# Side-chain changes at a nanobody interface with a Nif11 domain

A helical surface that mixes nonpolar side chains with charged ones poses a problem of chemical matching: a binder must cover the former without crowding them and leave the latter with partners or water. The target here is a Nif11 domain-containing protein from Lentisphaerota, and the binder is a 125-residue nanobody.

Target sequence: MSKENIVLFYAHLERDPELRRKAMSFREIYEKQEDVIDAFINFAGKLGYEFTFREFMEHMYSQARERE

Starting nanobody: QVQLVESGGGSVQAGGSLRLSCAASGTTLSEYNLGWFRQAPGKEREGVAALIKLTRAAYYADSVKGRFTVSLDNAKNTVYLQMNSLKPEDTALYYCAAIRYERSPGGRFIAYSYWGQGTQVTVSA

Predicted complex (target, then binder):
């Protein structure tokens, strides 16, 4: 569920350069790295792709996605 | 063929510092979200630090904030974890991971991830 949301979020950003640019801009808006990450997660959630950063970290460490 | 190789682990006294390296071959790390993870004996694996490509921001677990720093050296294709003010509780096997998203031949957008075999960090009191 959350893993699918993460992949769908990145697919949406790949299709929409404006949304990708907005996500990239958070570093320029927020000084603290935590705030940049929180903005990134909240942005995804507002687009319908809910996940926590813990779930994102677990997603990085997944053998199932090494192969198609 | 993509490979991630961790190094820089070892034994150190509490209060000491270590720098872990994760060198990549077969790919370019700047194209990935990057993470450092650790697992102590008898404990669950935990994320320690991440460097998110899109935002260029670093994230740290609460237990390591202010002591650990993740960074990427594009020229050496290596991600580092600088660990300062080490504590016995930091004792664990540390490993790096990289993930990126691509369209598969079937048209689905999927994730590709890779990780290393780990490097041991032991912090004595």
């Amino acid at each position: 569920m959350s893993k699918e949301n993460i992949v769908l979020f990145y697919a949406h950003l790949e299709r929409d350069p404006e949304l990708r640019r907005k996500a990239m801009s958070f570093r320029e808006i927020y000084e603290k790295q935590e705030d940049v990450i929180d903005a990134f997660i909240n942005f995804a959630g507002k687009l319908g792709y809910e996940f926590t950063f813990r779930e994102f970290m677990e997603h990085m460490y997944s053998q199932a996605r090494e192969r198609e | 063929q993509v490979q991630l190789v961790e190094s820089g682990g070892g034994s150190v006294q509490a209060g000491g510092s270590l720098r872990l390296s994760c060198a990549a071959s077969g790919t370019t790390l700047s194209e990935y979200n990057l993470g450092w993870f650790r697992q102590a004996p008898g404990k669950e694996r935990e994320g320690v630090a991440a460097l998110i490509k899109l935002t260029r921001a670093a994230y740290y677990a609460d237990s390591v904030k202010g002591r650990f720093t993740v960074s990427l050296d594009n020229a050496k294709n290596t991600v580092y974890l600088q660990m300062n003010s080490l504590k016995p509780e930091d004792t664990a096997l540390y490993y790096c991971a990289a993930i990126r998203y691509e369209r598969s031949p079937g048209g689905r957008f999927i994730a590709y991830s890779y990780w290393g075999q780990g490097t041991q960090v032991t912090v004595s009191a």

All structures and effects are computed rather than measured by experiment. Numbering is sequential along each chain, not an antibody scheme. Each round changes the nanobody and is compared with the working design, the best found up to that point.

## The CDR2 and CDR3 contact surfaces

Round 1 changes R to G at position 56 in CDR2 and Y to L at position 112 in CDR3. R56 rests against the target's R27, while Y112 only grazes its R65 and E66. Predicted affinity improves greatly, and the pair enters the working design. G56 makes only faint contact with the target's R27 and Q33, and L112 has no lasting partner. These contacts do not explain the gain, and neither change can be credited alone.

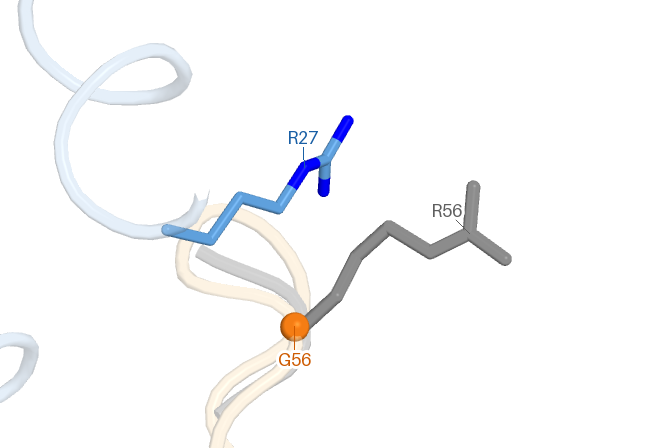
R to G at position 56 beside the target's R27, with the old side chain gray, the new one orange and target residues blue. Each close-up shows one of several predicted models, with close polar atoms joined by dashes; the text follows the consensus of the predictions, so the two can differ.

Round 2 changes I to T at position 99 and R to Y at position 103. I99 lies against the target's H59 and M60, and R103 forms a salt bridge with its E14. The variant is predicted to hold about as tightly as before and is not kept. T99 retains M60, while Y103 hardly reaches E14, suggesting that the salt bridge is dispensable.

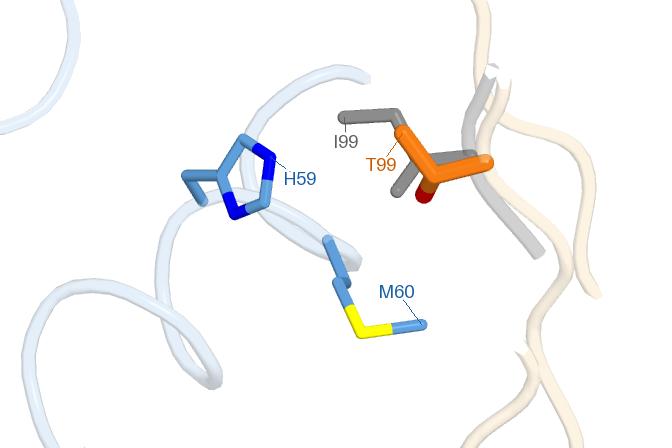
I to T at position 99, with the target's H59 and M60.

Round 3 changes T to I at position 55, which contacts the target's V36, I37 and F40. The result is probably a better binder and becomes the working design. I55 meets the same three residues. Replacing a hydroxyl with hydrocarbon, while keeping the branched shape, likely suits this nonpolar patch.

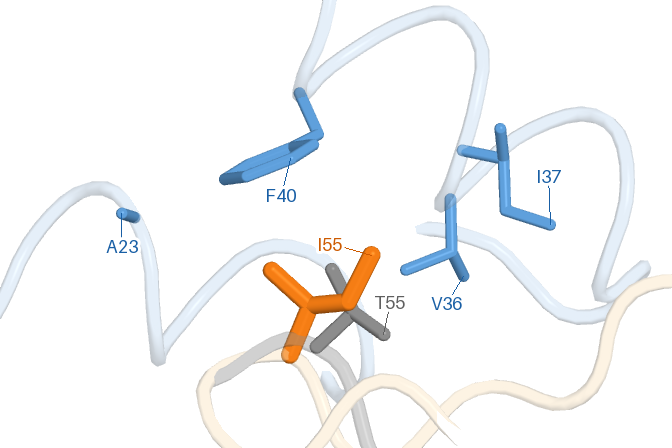
T to I at position 55, with the target's A23, V36, I37 and F40.

## CDR1 and the flanks of the nonpolar patch

Round 4 changes L to I at position 34 in CDR1, where leucine just brushes the target's M60. This does essentially nothing to predicted binding, and L34 stays. Isoleucine is equally remote from M60, so the swap probably has little bearing on the interface.

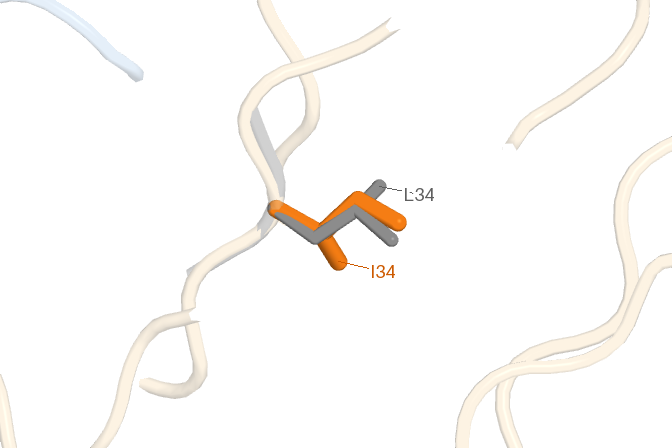
L to I at position 34, with no target residue near enough to draw.

Round 5 changes I to Y at position 52, which sits against the target's I37, F53 and F56. The modelled variant is a much weaker binder and is dropped. Tyrosine touches the same residues, but its larger ring and polar hydroxyl may fit poorly among them.

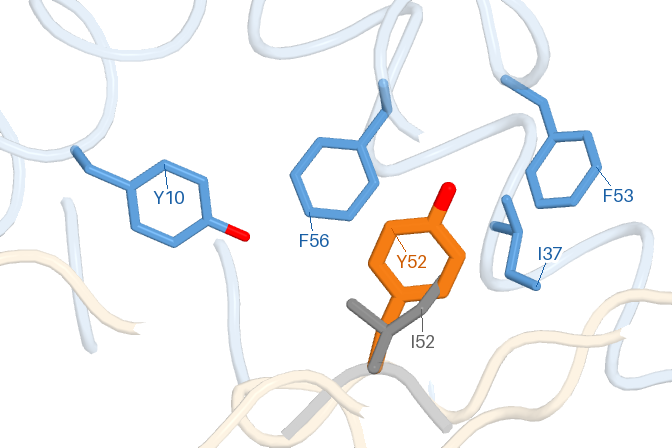
I to Y at position 52, with the target's Y10, I37, F53 and F56.

Round 6 changes F to I at position 109, whose ring lies on the target's Y10, A11 and E14. Predicted binding is impaired, so F109 remains. Isoleucine contacts the target's V7 and A11 and loses Y10 and E14. Its branched shape may sit poorly on this helix, though the contacts alone do not establish a cause.

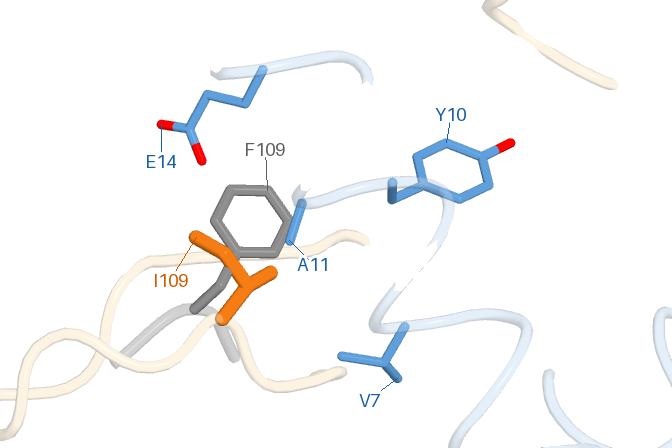
F to I at position 109, with the target's V7, Y10, A11 and E14.

Round 7 changes G to R at position 56 and A to T at position 58. G56 skims the target's R27 and Q33, and A58 makes a backbone hydrogen bond to Q33. Computed affinity rises, and both changes are carried forward. T58 keeps that bond. The restored R56 lies against the target's R27 and now forms a salt bridge with E28 and a hydrogen bond to the M24 backbone. These bonds may help, although neither change is isolated. The result also cautions against crediting the first round's gain to removing arginine.

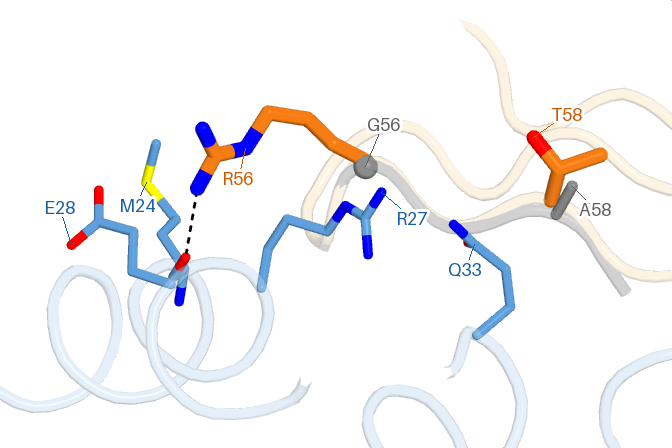
G to R at position 56 and A to T at position 58, with the target's M24, R27, E28 and Q33.

## Loops facing the target's helices

Round 8 changes I to F at position 99 and S to Y at position 113. I99 contacts the target's H59 and M60, while S113 is only loosely near its M60 and S62 to A64. The variant is expected to bind far less tightly and is discarded. F99 adds the target's F56, and Y113 settles on H59 and M60, hydrogen bonding to H59. However, the binder's N33 loses its hydrogen bond to the target's Y10. Two added rings may crowd the area.

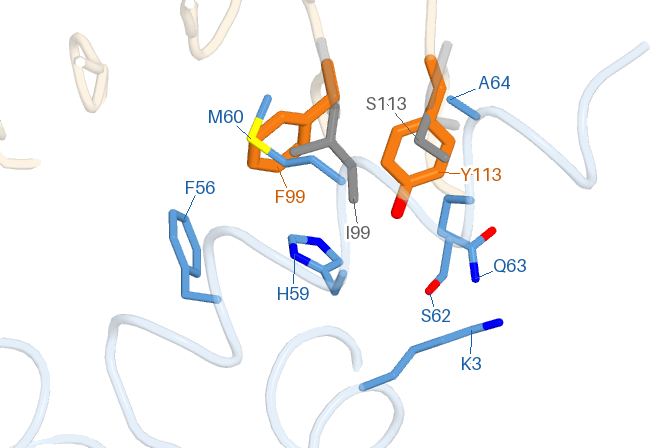
S to Y at position 113 and I to F at position 99, with target residues including F56, H59 and M60.

Round 9 changes L to F at position 54, which rests on the target's R20 and M24. This probably gives a far worse binder, and L54 stays. The ring contacts the target's Y10, L13 and R20, the pose shifts, and the binder's R56 loses its bond to the target's M24 backbone. Phenylalanine apparently cannot reproduce leucine's fit.

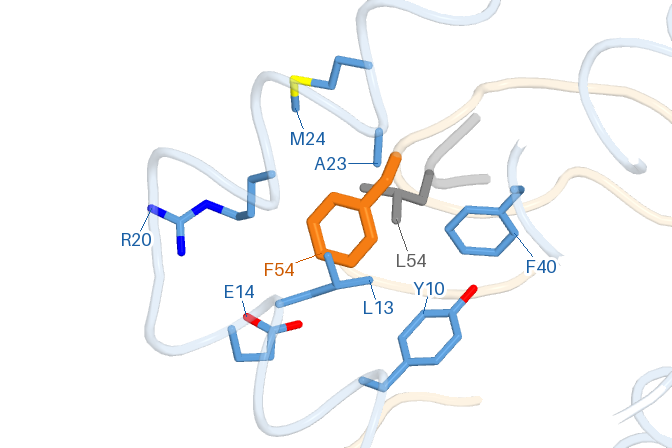
L to F at position 54, with target residues including Y10, L13, R20 and M24.

Round 10 changes F to N at position 109, again replacing the ring on the target's Y10, A11 and E14. The effect on predicted binding is negligible, and the change is not adopted. Asparagine touches only A11, and the binder's R103 loses its salt bridge to E14. The ring thus seems unnecessary, and lost contact alone cannot explain the earlier isoleucine result.

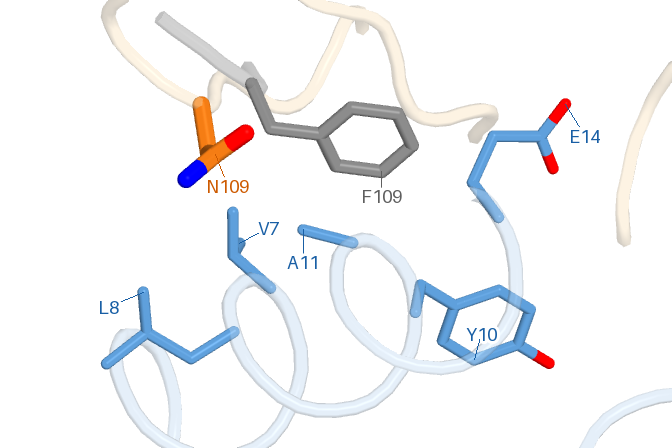
F to N at position 109, with target residues including Y10, A11 and E14.

Round 11 changes I to W at position 55 and Y to F at position 114. I55 covers the target's V36, I37 and F40, while Y114 scarcely meets its M60 and E68. In the model the variant binds much more weakly, and it is set aside. W55 gives up V36 and reaches the target's F53 and F56, while the binder's I52 and A57 lose contact with I37. F114 has no consistent partner. Tryptophan may be displacing its neighbors, though its effect is not isolated.

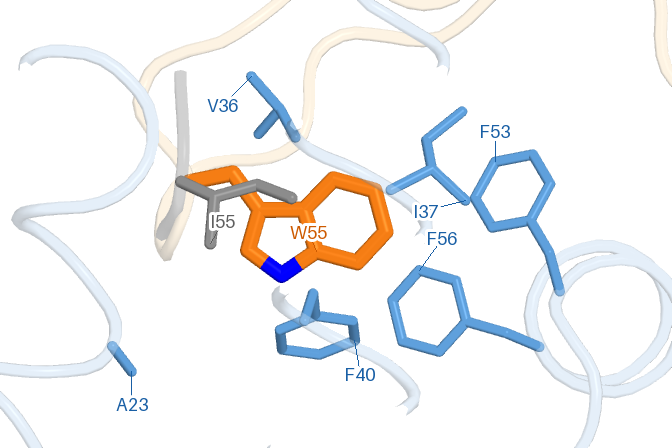
I to W at position 55, with target residues including V36, I37, F40, F53 and F56.

Round 12 changes I to V at position 52 and F to Y at position 109. I52 contacts the target's I37, F53 and F56, and F109 its Y10, A11 and E14. Predicted binding is impaired, and neither change is kept. Y109 retains those partners, but the shorter V52 loses I37, and the bond from the binder's N33 to the target's Y10 disappears. Either loss could contribute.

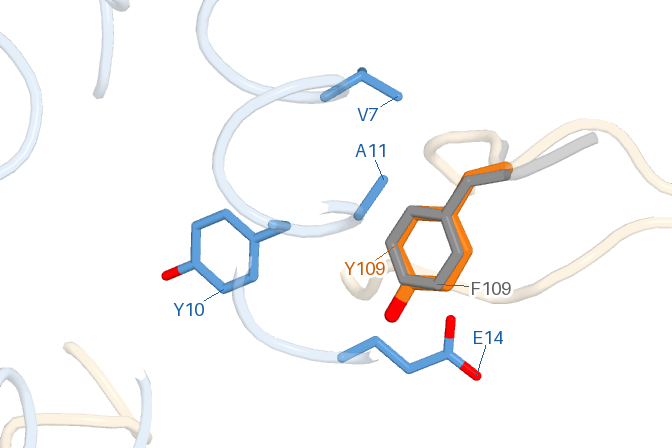
F to Y at position 109, with the target's V7, Y10, A11 and E14.

## The outer stretch of CDR3

Round 13 changes S to D at position 104, which has no regular target contact. Computed affinity shows no real departure from the working design, which stands. Aspartate forms a salt bridge with the target's R67, but near the chain's end, exposure to water probably limits its value.

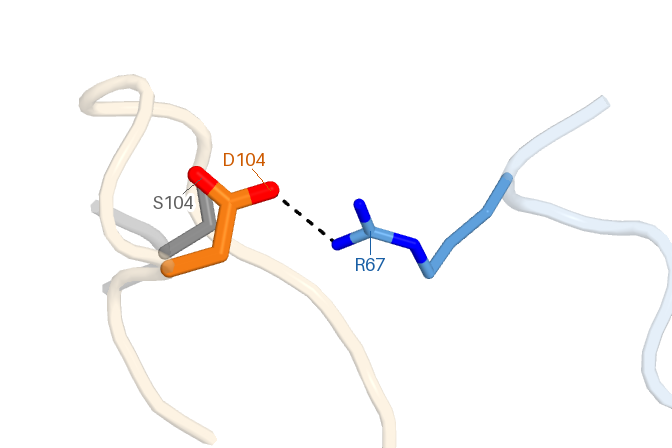
S to D at position 104, with the target's R67.

Round 14 changes A to G at position 111 and L to V at position 112. Both residues graze the target's R67, and A111 also its V7. The variant is predicted to hold much as before and is not retained. G111 remains faintly near V7, and V112 makes no sustained contact. There seems to be little packing here to lose.

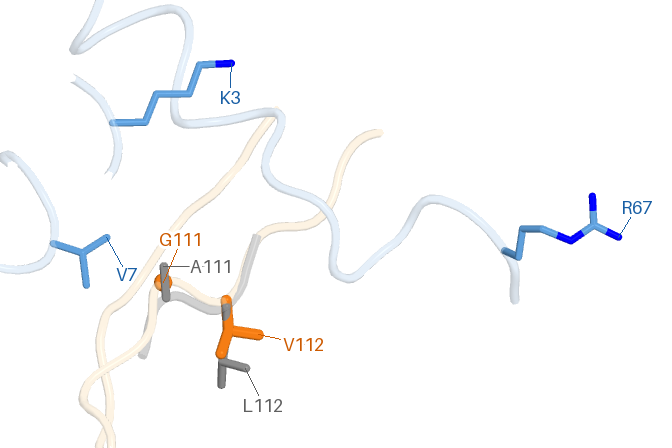
A to G at position 111 and L to V at position 112, with the target's K3, V7 and R67.

## Contacts across the three loops

Round 15 changes N to I at position 33, which hydrogen bonds to the target's Y10. The outcome is probably a far worse binder, and N33 stays. No reliable bound arrangement emerges, so new contacts cannot be assigned. Isoleucine's side chain cannot form the hydrogen bond, a plausible cause.

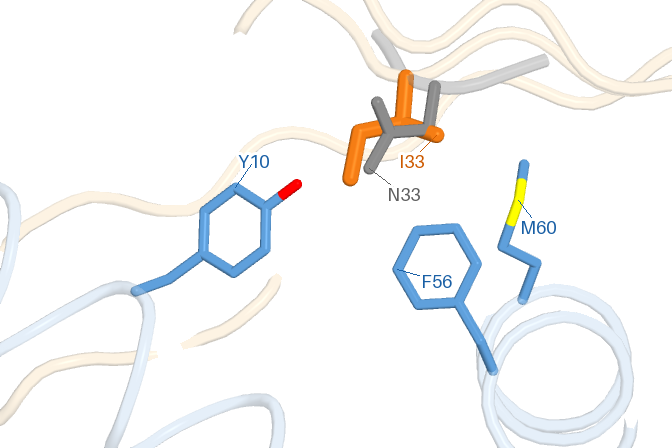
N to I at position 33, with the target's Y10, F56 and M60.

Round 16 changes L to K at position 54, next to the target's R20 and M24. This sharply reduces predicted binding and is rejected. The model cannot place the variant with confidence. A positive charge near R20 is likely unfavorable, and together with the phenylalanine result this suggests a need for a compact nonpolar residue.

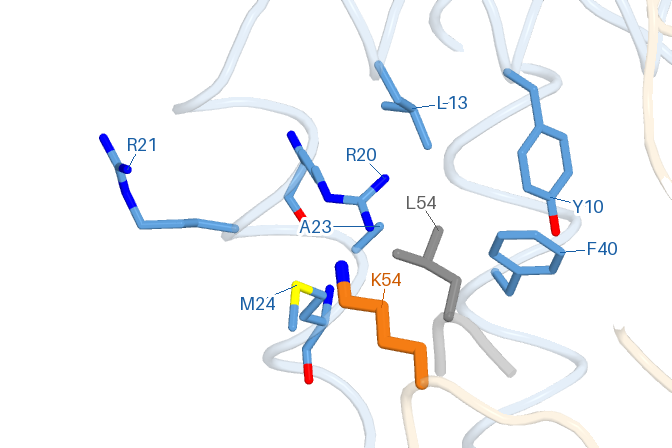
L to K at position 54, laid onto the earlier design's pose, with target residues including R20, R21 and M24.

Round 17 changes N to A at position 33 and I to Y at position 99. N33 bonds to the target's Y10, and I99 lies on its H59 and M60. The variant appears far weaker in the model and is dropped. Its placement is again uncertain. Losing the hydrogen bond and adding bulk at 99 both echo earlier rounds, but their effects cannot be separated.

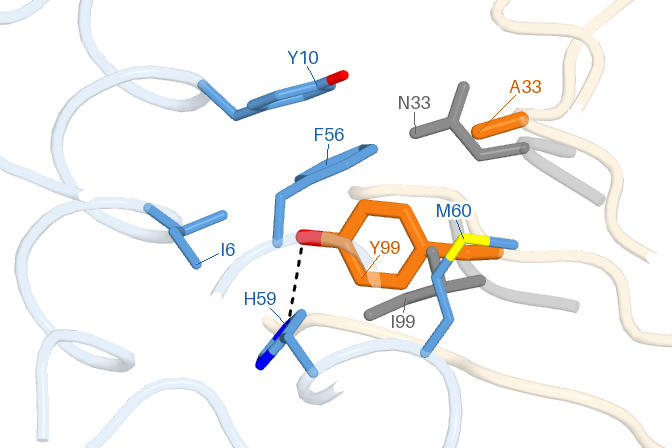
I to Y at position 99 and N to A at position 33, with target residues including Y10, H59 and M60.

Round 18 changes L to M at position 112, which only brushes the target's R67. Predicted binding is roughly preserved, and L112 remains. Methionine, like valine, finds no stable partner, so these aliphatic side chains seem interchangeable here.

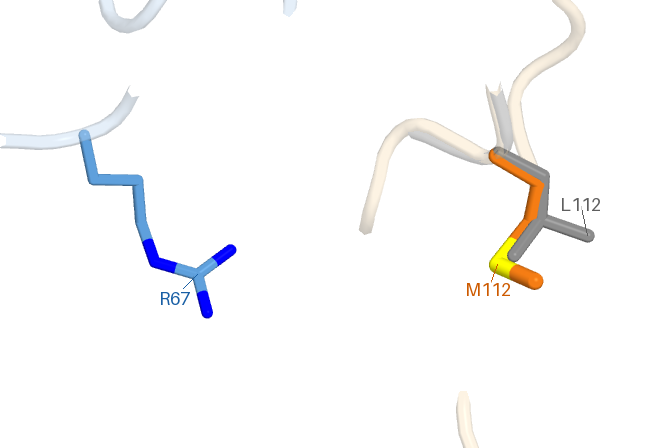
L to M at position 112, with the target's R67.

Round 19 changes Y to F at position 101, which lies against the target's V7 and Y10 and hydrogen bonds to its H59. Predicted affinity falls steeply, and Y101 stays. F101 touches more of the target, including I6 and F56, but the H59 bond is gone, as is the bond from the binder's N33 to Y10. The hydroxyl probably positions this part of the interface.

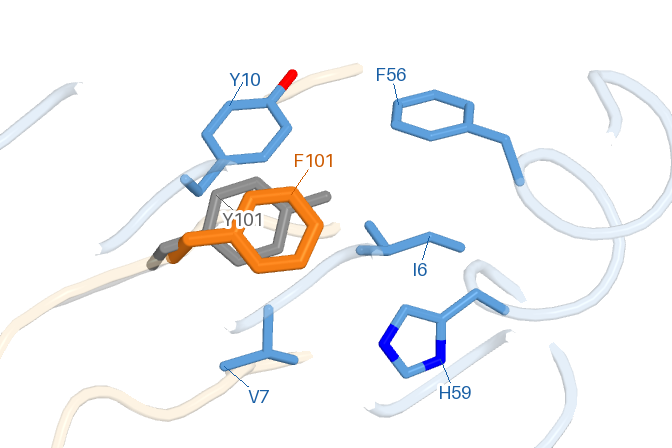
Y to F at position 101, with the target's I6, V7, Y10, F56 and H59.

## What the target wants from a binder

The best design is that of round 7, predicted to bind far better than the start. Its net changes are T to I at position 55, A to T at position 58 and Y to L at position 112.

Final nanobody: QVQLVESGGGSVQAGGSLRLSCAASGTTLSEYNLGWFRQAPGKEREGVAALIKLIRATYYADSVKGRFTVSLDNAKNTVYLQMNSLKPEDTALYYCAAIRYERSPGGRFIALSYWGQGTQVTVSA

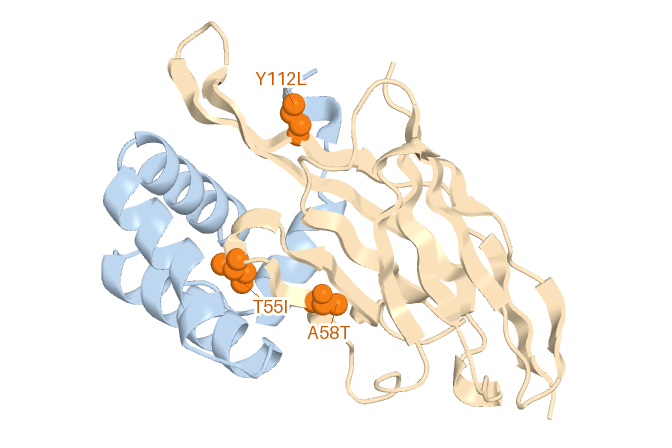
The final complex, with the target pale blue, the binder pale orange and side chains that differ from the start as orange spheres.

The predictions favor medium-sized aliphatic residues in CDR2: I52 against the target's I37, F53 and F56, L54 against R20 and M24, and I55 against V36, I37 and F40. They also favor two polar anchors, the binder's N33 bonded to the target's Y10 and the binder's Y101 bonded to its H59. The binder's R56 and T58 are favored as a pair. Its framework residues F37 and W115 lie along the target's helix around Y61 but are untested.

The predictions disfavor aromatic bulk at binder positions 52 and 54 and, on evidence from paired changes, at 55, 99 and 113. They also disfavor lysine at 54, isoleucine at 109 and the loss of either anchor. Salt bridges to the target's E14 and R67 appear to add little, and extra contacts do not seem to compensate for a disturbed fit.